Interviewer: What is the target?

Designer: It is a tetratricopeptide repeat protein from Priestia megaterium, possibly just one domain of it. The structures and outcomes we discuss are all computational predictions, with no measured affinity behind them.

Interviewer: The target sequence is: MYFVSANAEFYLENYKEAKQQLNQAVKYDSTFHEAYYNLALVNMKLNDIPAATQNIDKAIALEPQNEKYEKLKQEIGN

The starting antibody Fv, numbered sequentially along each chain, is: VH: EVQLVESGGGLIQPGGSLRLSCAASGLTVSGYLMSWVRQAPGKGLEWVSVISLIGHTRYADSVKGRFTISRDNSKNTLYLQMNSLRAEDTAVYYCARYDIPFQSWGQGTLVTVSS VL: DIQMTQSPSSLSASVGDRVTITCQASQDIWILLNWYQQKPGKAPKLLIYDASDLQTGVPSRFSGSGSGTDFTFTISSLQPEDIATYYCQQLHSSQWTFGQGTRLEIK

Predicted starting complex, target first:
Amino acid sequence: MYFVSANAEFYLENYKEAKQQLNQAVKYDSTFHEAYYNLALVNMKLNDIPAATQNIDKAIALEPQNEKYEKLKQEIGN
Amino acid sequence: EVQLVESGGGLIQPGGSLRLSCAASGLTVSGYLMSWVRQAPGKGLEWVSVISLIGHTRYADSVKGRFTISRDNSKNTLYLQMNSLRAEDTAVYYCARYDIPFQSWGQGTLVTVSS
Amino acid sequence: DIQMTQSPSSLSASVGDRVTITCQASQDIWILLNWYQQKPGKAPKLLIYDASDLQTGVPSRFSGSGSGTDFTFTISSLQPEDIATYYCQQLHSSQWTFGQGTRLEIK
Repeated sequence: MYFVSANAEFYLENYKEAKQQLNQAVKYDSTFHEAYYNLALVNMKLNDIPAATQNIDKAIALEPQNEKYEKLKQEIGN
Repeated sequence: EVQLVESGGGLIQPGGSLRLSCAASGLTVSGYLMSWVRQAPGKGLEWVSVISLIGHTRYADSVKGRFTISRDNSKNTLYLQMNSLRAEDTAVYYCARYDIPFQSWGQGTLVTVSS
Repeated sequence: DIQMTQSPSSLSASVGDRVTITCQASQDIWILLNWYQQKPGKAPKLLIYDASDLQTGVPSRFSGSGSGTDFTFTISSLQPEDIATYYCQQLHSSQWTFGQGTRLEIK
């Protein structure tokens, strides 16, 4: 599955591959808030702060009471 | 129930070669991040190698160029080919599903490299 | 390579004590640090991932905290079954180094 494989590639520092696979995951399920959170992490590693902000905002919109997502948004803003 | 069973350990002289096997049941080795981790007797844990679902590999610097991680999906088995063995390679070798957060570990197989 | 230094190397504590183990990274690893428990003769068991997230089925007396270079593992009230060696591992770089381990014993 794209989400499991993307997570593996993230830990191998294969961030472009992880991004491509996470984009496939959200294409199949646009409500997959964990995949949006992981996209934010990947885009931070790729130094794409605007994309990371869009991704974490989407994760928060889908799961607004998740403290982990709010914490990451604050980290991106710093 | 997930089971990972390592085999192929034993006594070998320096410079020799061994291939370790990790037979899996309850999971498909090609579907997860799979790793080898070793532990010298009485010592701490040392990560050795990893293979991703799509076949990307990484190695600890201490084994790079000498060890090769691979898998045979038809046999649902992970391998570690160990060449040019040295005394410092003496350890129990664990096979593991290494995903975060879900991990599964085998019980290990002992490799002893001694003159 | 990122070096991981655990403190202390060993400790003895009584049942019910609060136990604290630290792990220091030689470089900023953000939160990509795991804690493992290993009992004698057994494979390691993942307890905590990403510095503070508790693995399913792990008792709530176990906790982790920290980010950057300084990380803390805590057992809030030591139980007899917690006798083990504890390891941290960083997964920030492709050299997934472990700390040297902390052996925990009951007084």

Where is the site?

Designer: It is mostly helical. One part includes the target's A8, Y11 and L12 alongside acidic E9, E13 and E17. Another runs from Y37 and L41 to K68 and E75.

Interviewer: The first trial combines VH I54->D and VL S94->A. How does it fare?

Designer: It scores far below the starting design, our parent for now. In the parent, VH I54 in CDR-H2 lies against the target's E9 and E17, and the backbone of VL S94 in CDR-L3 hydrogen-bonds to E13. The variant has no reliable pose. An aspartate between two glutamates could be repelled, though the swaps aren't separated here.

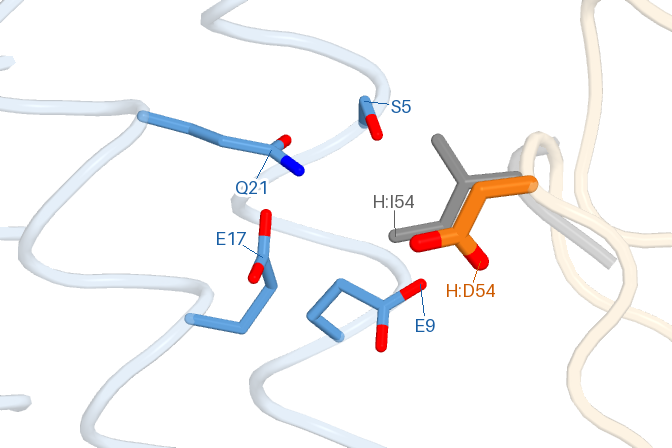
VH I54->D, overlaid on the parent's pose near the target's E9 and E17, with the old side chain gray, the new one orange and target residues blue. Here and below, any dashes link polar atoms that lie close in one sampled model; some don't hold up in repeat predictions, and the text doesn't count them.

Interviewer: What about VH L53->N alone?

Designer: It is predicted to destabilize the complex severely. This CDR-H2 leucine rests on the target's S5, while the asparagine variant can't be placed with confidence. I infer that the spot favors a nonpolar side chain.

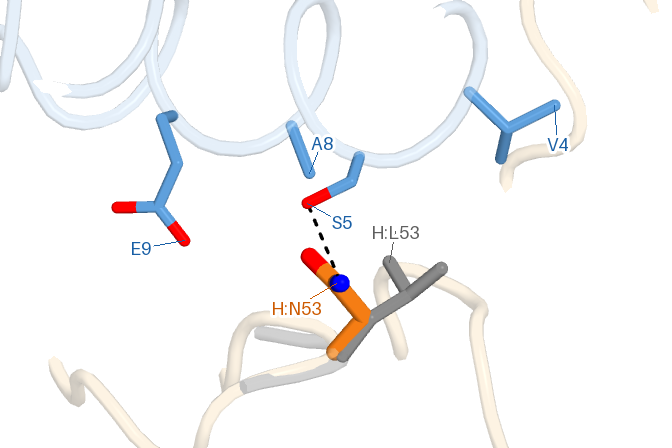
VH L53->N beside the target's V4, S5, A8 and E9.

Interviewer: And VH G31->W?

Designer: The predicted effect is strongly negative. The CDR-H1 glycine only grazes the target's V4, whereas tryptophan reaches M1. That contact doesn't explain the drop, but the loop may accommodate bulk poorly.

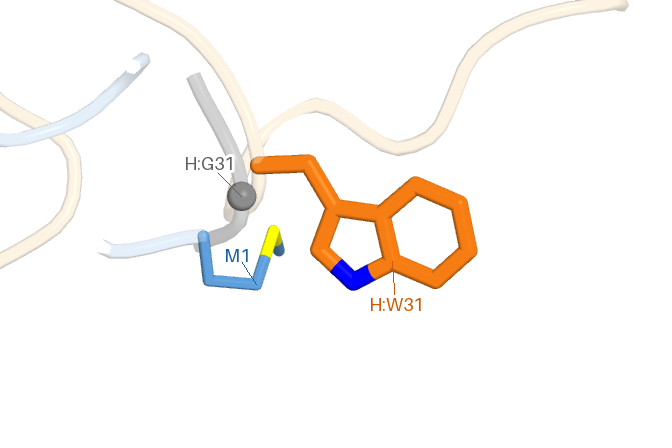
VH G31->W with the target's M1.

Interviewer: Suppose VH I54->D comes with VL Q55->H.

Designer: That is predicted to bind far worse. VL Q55, in CDR-L2, has no consistent contact to lose, yet the model finds no convincing pose. Both aspartate variants fare alike, which casts suspicion on a negative charge near the target's E9 and E17.

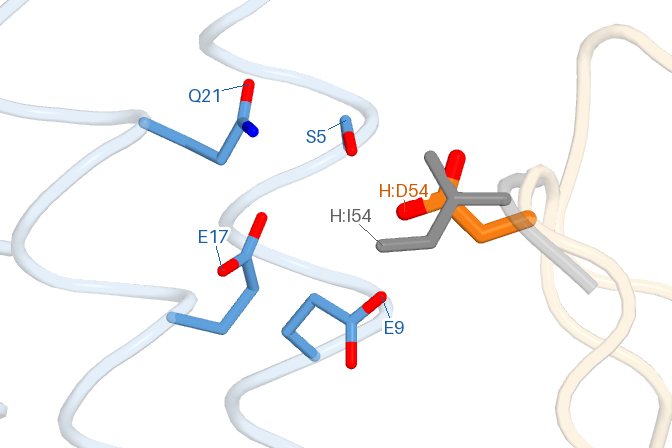
VH I54->D among the target's S5, E9, E17 and Q21.

Interviewer: How do VH L53->P and VL L91->T do together?

Designer: They score above the parent, and both carry forward. Proline keeps the contact with the target's S5 and adds A8, while threonine in CDR-L3 stays against Y11 as leucine did. VH V50 gains the target's L12 and VL W30 gains M44, although hydrogen bonds from VL W30 to E75 and VL D50 to Y11 disappear. A compact, nonpolar proline may suit the helix surface, but either swap could be responsible.

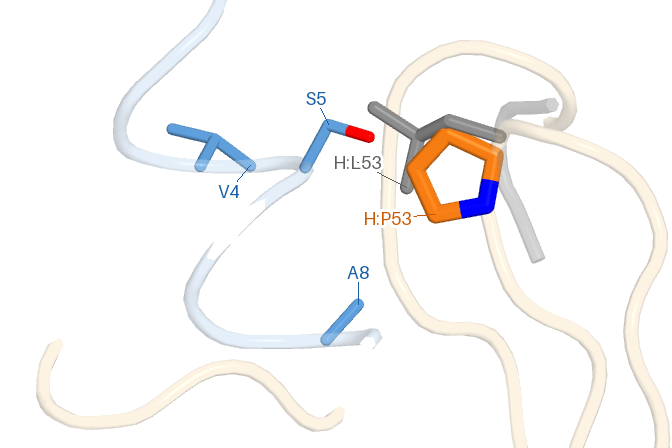
VH L53->P next to the target's V4, S5 and A8.

Interviewer: What does VL W30->V do to this new parent?

Designer: It is predicted to be harmful. The CDR-L1 tryptophan spans the target's L41, M44, K45 and E75, and valine reaches only M44 and E75. VL I31 and D50 lose contacts too, despite a new hydrogen bond from VL S67 to E75. The broad ring probably covers a surface that valine cannot.

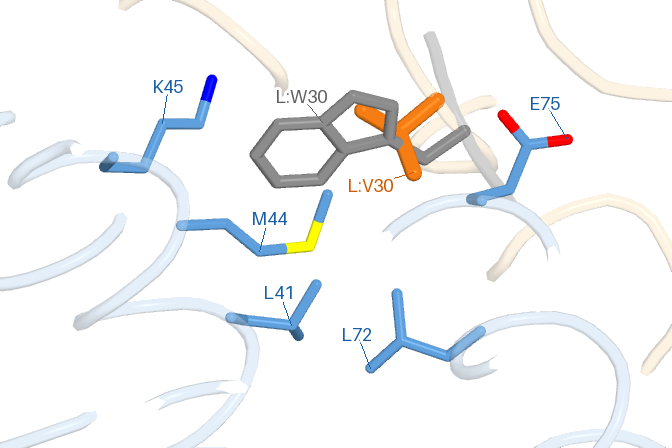
VL W30->V facing the target's L41, M44, K45, L72 and E75.

Interviewer: And VH D99->E?

Designer: It scores about level with the parent, which stays. Either acid in CDR-H3 merely brushes the target's V4, so the extra length seems to offer little. VH I100 loses its contact with Y11 and VL D50 its packing with Y37, at no evident cost.

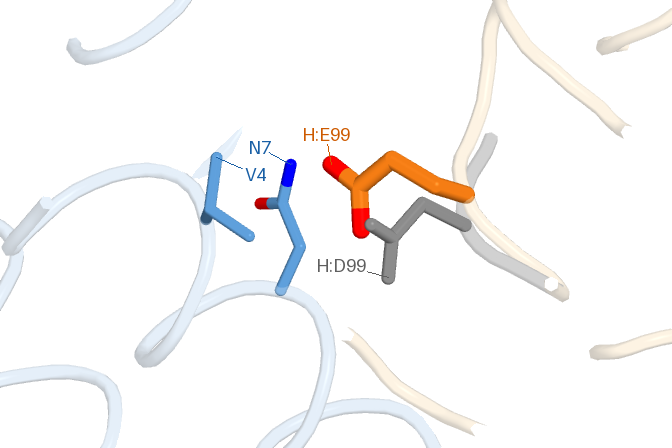
VH D99->E near the target's V4 and N7.

Interviewer: Take VH L33->F with VH R58->G.

Designer: The pair is predicted to destabilize the complex greatly. VH L33 in CDR-H1 sits on the target's A8, while VH R58 in CDR-H2 lies along L12 and hydrogen-bonds to its backbone. No dependable pose emerges after the swaps. Phenylalanine might crowd the helix, and glycine removes the arginine's reach, so both are suspects.

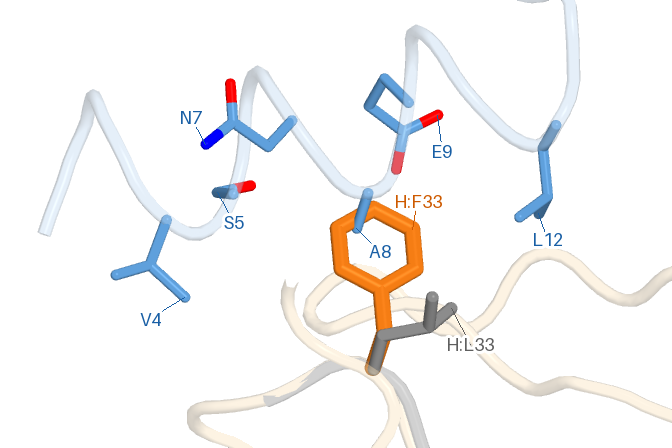
VH L33->F superimposed on the parent's pose, near the target's A8 and L12.

Interviewer: What happens with VL D50->V and VL T91->N?

Designer: The predicted effect is negative. VL D50, in CDR-L2, hydrogen-bonds to the target's Y37 and forms a salt bridge with K68, whereas valine hardly reaches Y37. Asparagine keeps threonine's contact with Y11. Several VH contacts rearrange as well, so the lost charge pair is only a plausible cause.

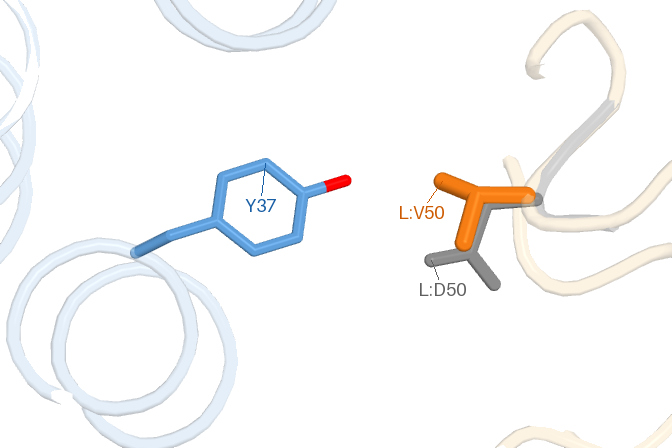
VL D50->V by the target's Y37, with the parent overlaid on the variant's pose.

Interviewer: And VH S52->D with VL S94->R?

Designer: That is predicted to bind worse. VH S52 in CDR-H2 hydrogen-bonds to the target's E9. Aspartate touches L12 but puts a like charge beside E9, and neighboring VH contacts fall away. Arginine keeps the backbone bond to E13 and adds a salt bridge. I suspect the repulsion outweighs that gain, though neither swap is isolated.

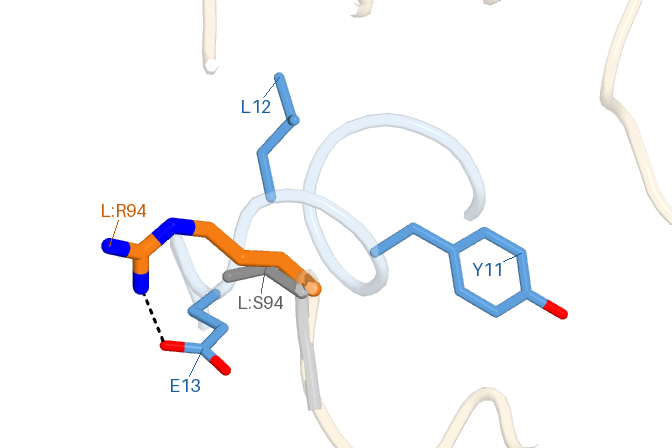
VL S94->R alongside the target's Y11, L12 and E13.

Interviewer: What about VH I54->S plus VL I31->G?

Designer: They score below the parent. Serine trades isoleucine's packing on the target's E9 and E17 for a hydrogen bond to E9, while VH S52 loses its own. Glycine in CDR-L1 gives up contacts with Y37, K68 and L72. Both swaps shrink the contact surface, which may explain the result.

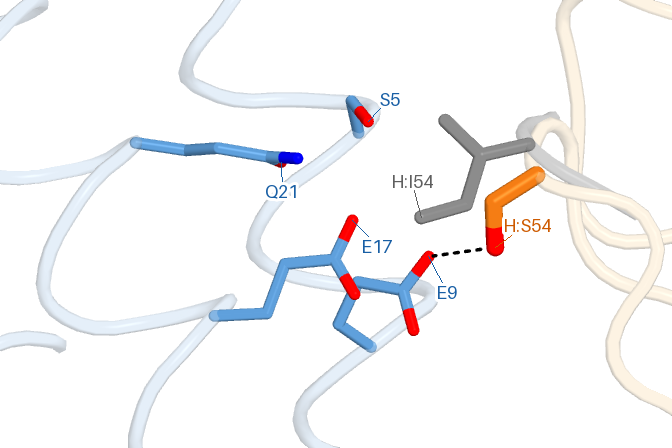
VH I54->S close to the target's E9 and E17.

Interviewer: How does VL L32->F fare?

Designer: It is predicted to stabilize the complex, so it joins the parent. Both side chains reach from CDR-L1 to the target's F10 and L41, and the aromatic ring presumably fills that hydrophobic patch more fully. Elsewhere, VL D28 no longer sits close to the like-charged E75, though VH V50 loses L12 and VL W30 loses M44.

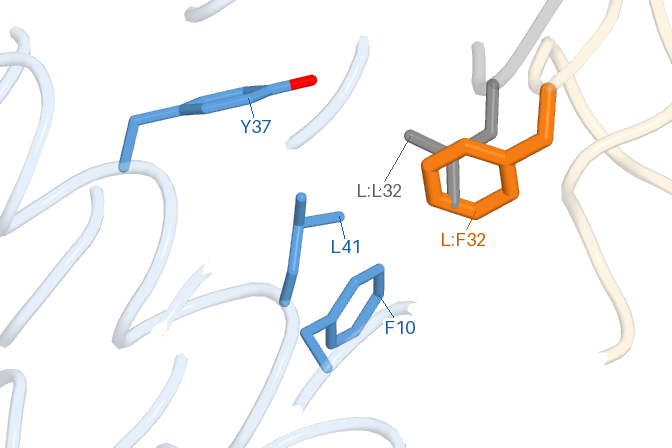
VL L32->F with the target's F10, Y37 and L41.

Interviewer: And VL D53->A?

Designer: That swap is predicted to be harmful. The CDR-L2 aspartate forms a salt bridge with the target's K68, which alanine can only touch. VL D50 loses its bridge to K68 too. New contacts with M44 and K45 apparently don't compensate, suggesting that this lysine needs acidic partners.

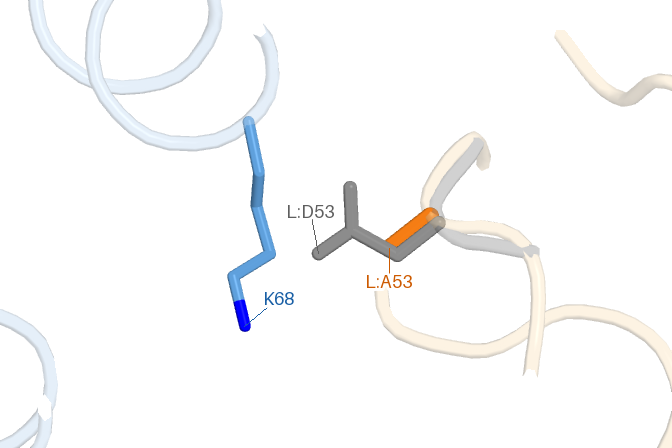
VL D53->A near the target's K68, with the parent laid onto the variant's pose.

Interviewer: What does VH I54->S do by itself?

Designer: It is predicted to bind worse. Serine hydrogen-bonds to the target's E9 and E17, where isoleucine packs against them. Glutamates have nonpolar stems, and covering those seems worth more than bonds that compete with water.

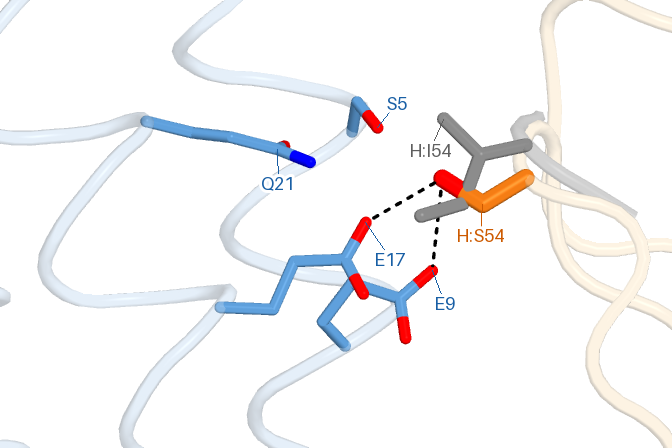
VH I54->S amid the target's S5, E9, E17 and Q21.

Interviewer: Consider VL I31->P with VL S94->R.

Designer: The variant scores far below the parent. Isoleucine touches the target's K68, while proline just skims Y37. Arginine retains only the backbone bond to E13, losing serine's other hydrogen bond and its packing with L12 and E13. VL W30 also loses L41. Proline may distort CDR-L1, but arginine could share the blame.

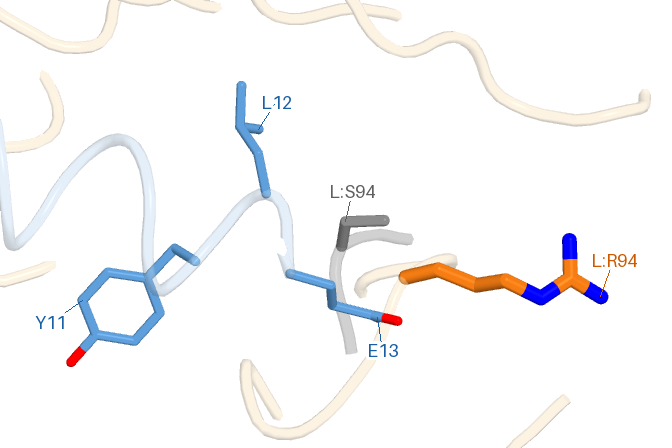
VL S94->R by the target's Y11, L12 and E13.

Interviewer: And VH I54->L with VL D50->E?

Designer: Together they are predicted to be harmless, with no clear gain, so the parent stands. Leucine covers the target's E9 and E17 as isoleucine does. Glutamate exchanges the K68 salt bridge for a hydrogen bond to Y37. Both spots seem to tolerate similar chemistry, unless opposing effects cancel.

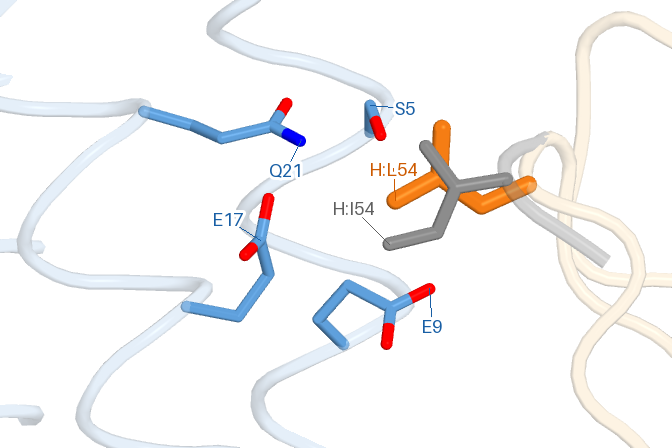
VH I54->L beside the target's E9 and E17.

Interviewer: What about VH Y98->I and VL S94->A?

Designer: The predicted effect is positive, and this becomes the parent. Neither residue at VH 98, in CDR-H3, contacts the target consistently. Alanine keeps serine's packing with L12 and E13 and the backbone bond to E13, dropping the other hydrogen bond. VH V50 regains L12, and VL I31 loses K68. These contacts don't readily explain the gain.

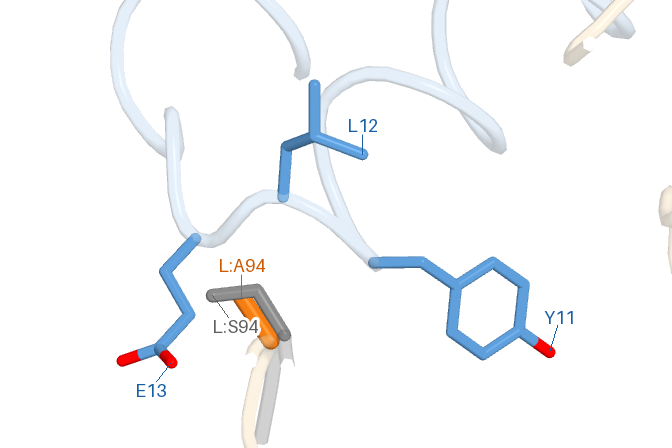
VL S94->A against the target's Y11, L12 and E13.

Interviewer: And if VL A94->S restores the serine?

Designer: It scores about the same, so alanine stays. The extra hydrogen bond to the target's E13 returns without evident benefit. That points to VH Y98->I as the source of the previous gain, perhaps through the shape of CDR-H3.

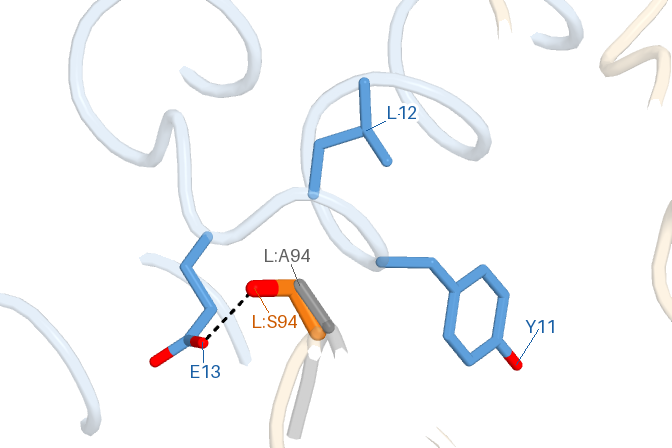
VL A94->S with the target's Y11, L12 and E13.

Interviewer: Which design is best overall?

Designer: The one carrying VH L53->P and Y98->I with VL L32->F, L91->T and S94->A. It is predicted to bind far better than the start, with a confidently modelled interface.

Its sequence is: VH: EVQLVESGGGLIQPGGSLRLSCAASGLTVSGYLMSWVRQAPGKGLEWVSVISPIGHTRYADSVKGRFTISRDNSKNTLYLQMNSLRAEDTAVYYCARIDIPFQSWGQGTLVTVSS VL: DIQMTQSPSSLSASVGDRVTITCQASQDIWIFLNWYQQKPGKAPKLLIYDASDLQTGVPSRFSGSGSGTDFTFTISSLQPEDIATYYCQQTHSAQWTFGQGTRLEIK

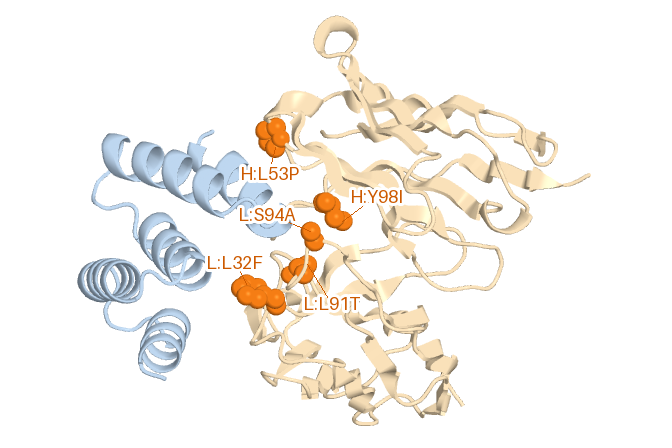
The final complex, with the target pale blue, the binder pale orange and side chains that differ from the start as orange spheres.

Interviewer: So what does this target want from a binder?

Designer: The predictions favor nonpolar cover along its first helix: proline at VH 53 over S5 and A8, and isoleucine or leucine at VH 54 over E9 and E17. Around these, the model has VH S52 and H56 hydrogen-bonding to E9, VH L33, V50 and R58 meeting L12, and VH I100 and VL T91 touching Y11.

On VL, they favor aromatics at 30 and 32 around the target's L41, acids at 50 and 53 near K68 and Y37, and alanine or serine at 94, whose backbone bonds to E13. Away from direct contact, isoleucine appears preferable to tyrosine at VH 98.

They disfavor tryptophan at VH 31, asparagine at VH 53, serine at VH 54, and trimming VL W30 or D53. On the evidence of paired swaps only, they also argue against aspartates near the target's E9, glycine or proline at VL 31, arginine at VL 94, and changing VH L33 and R58 together.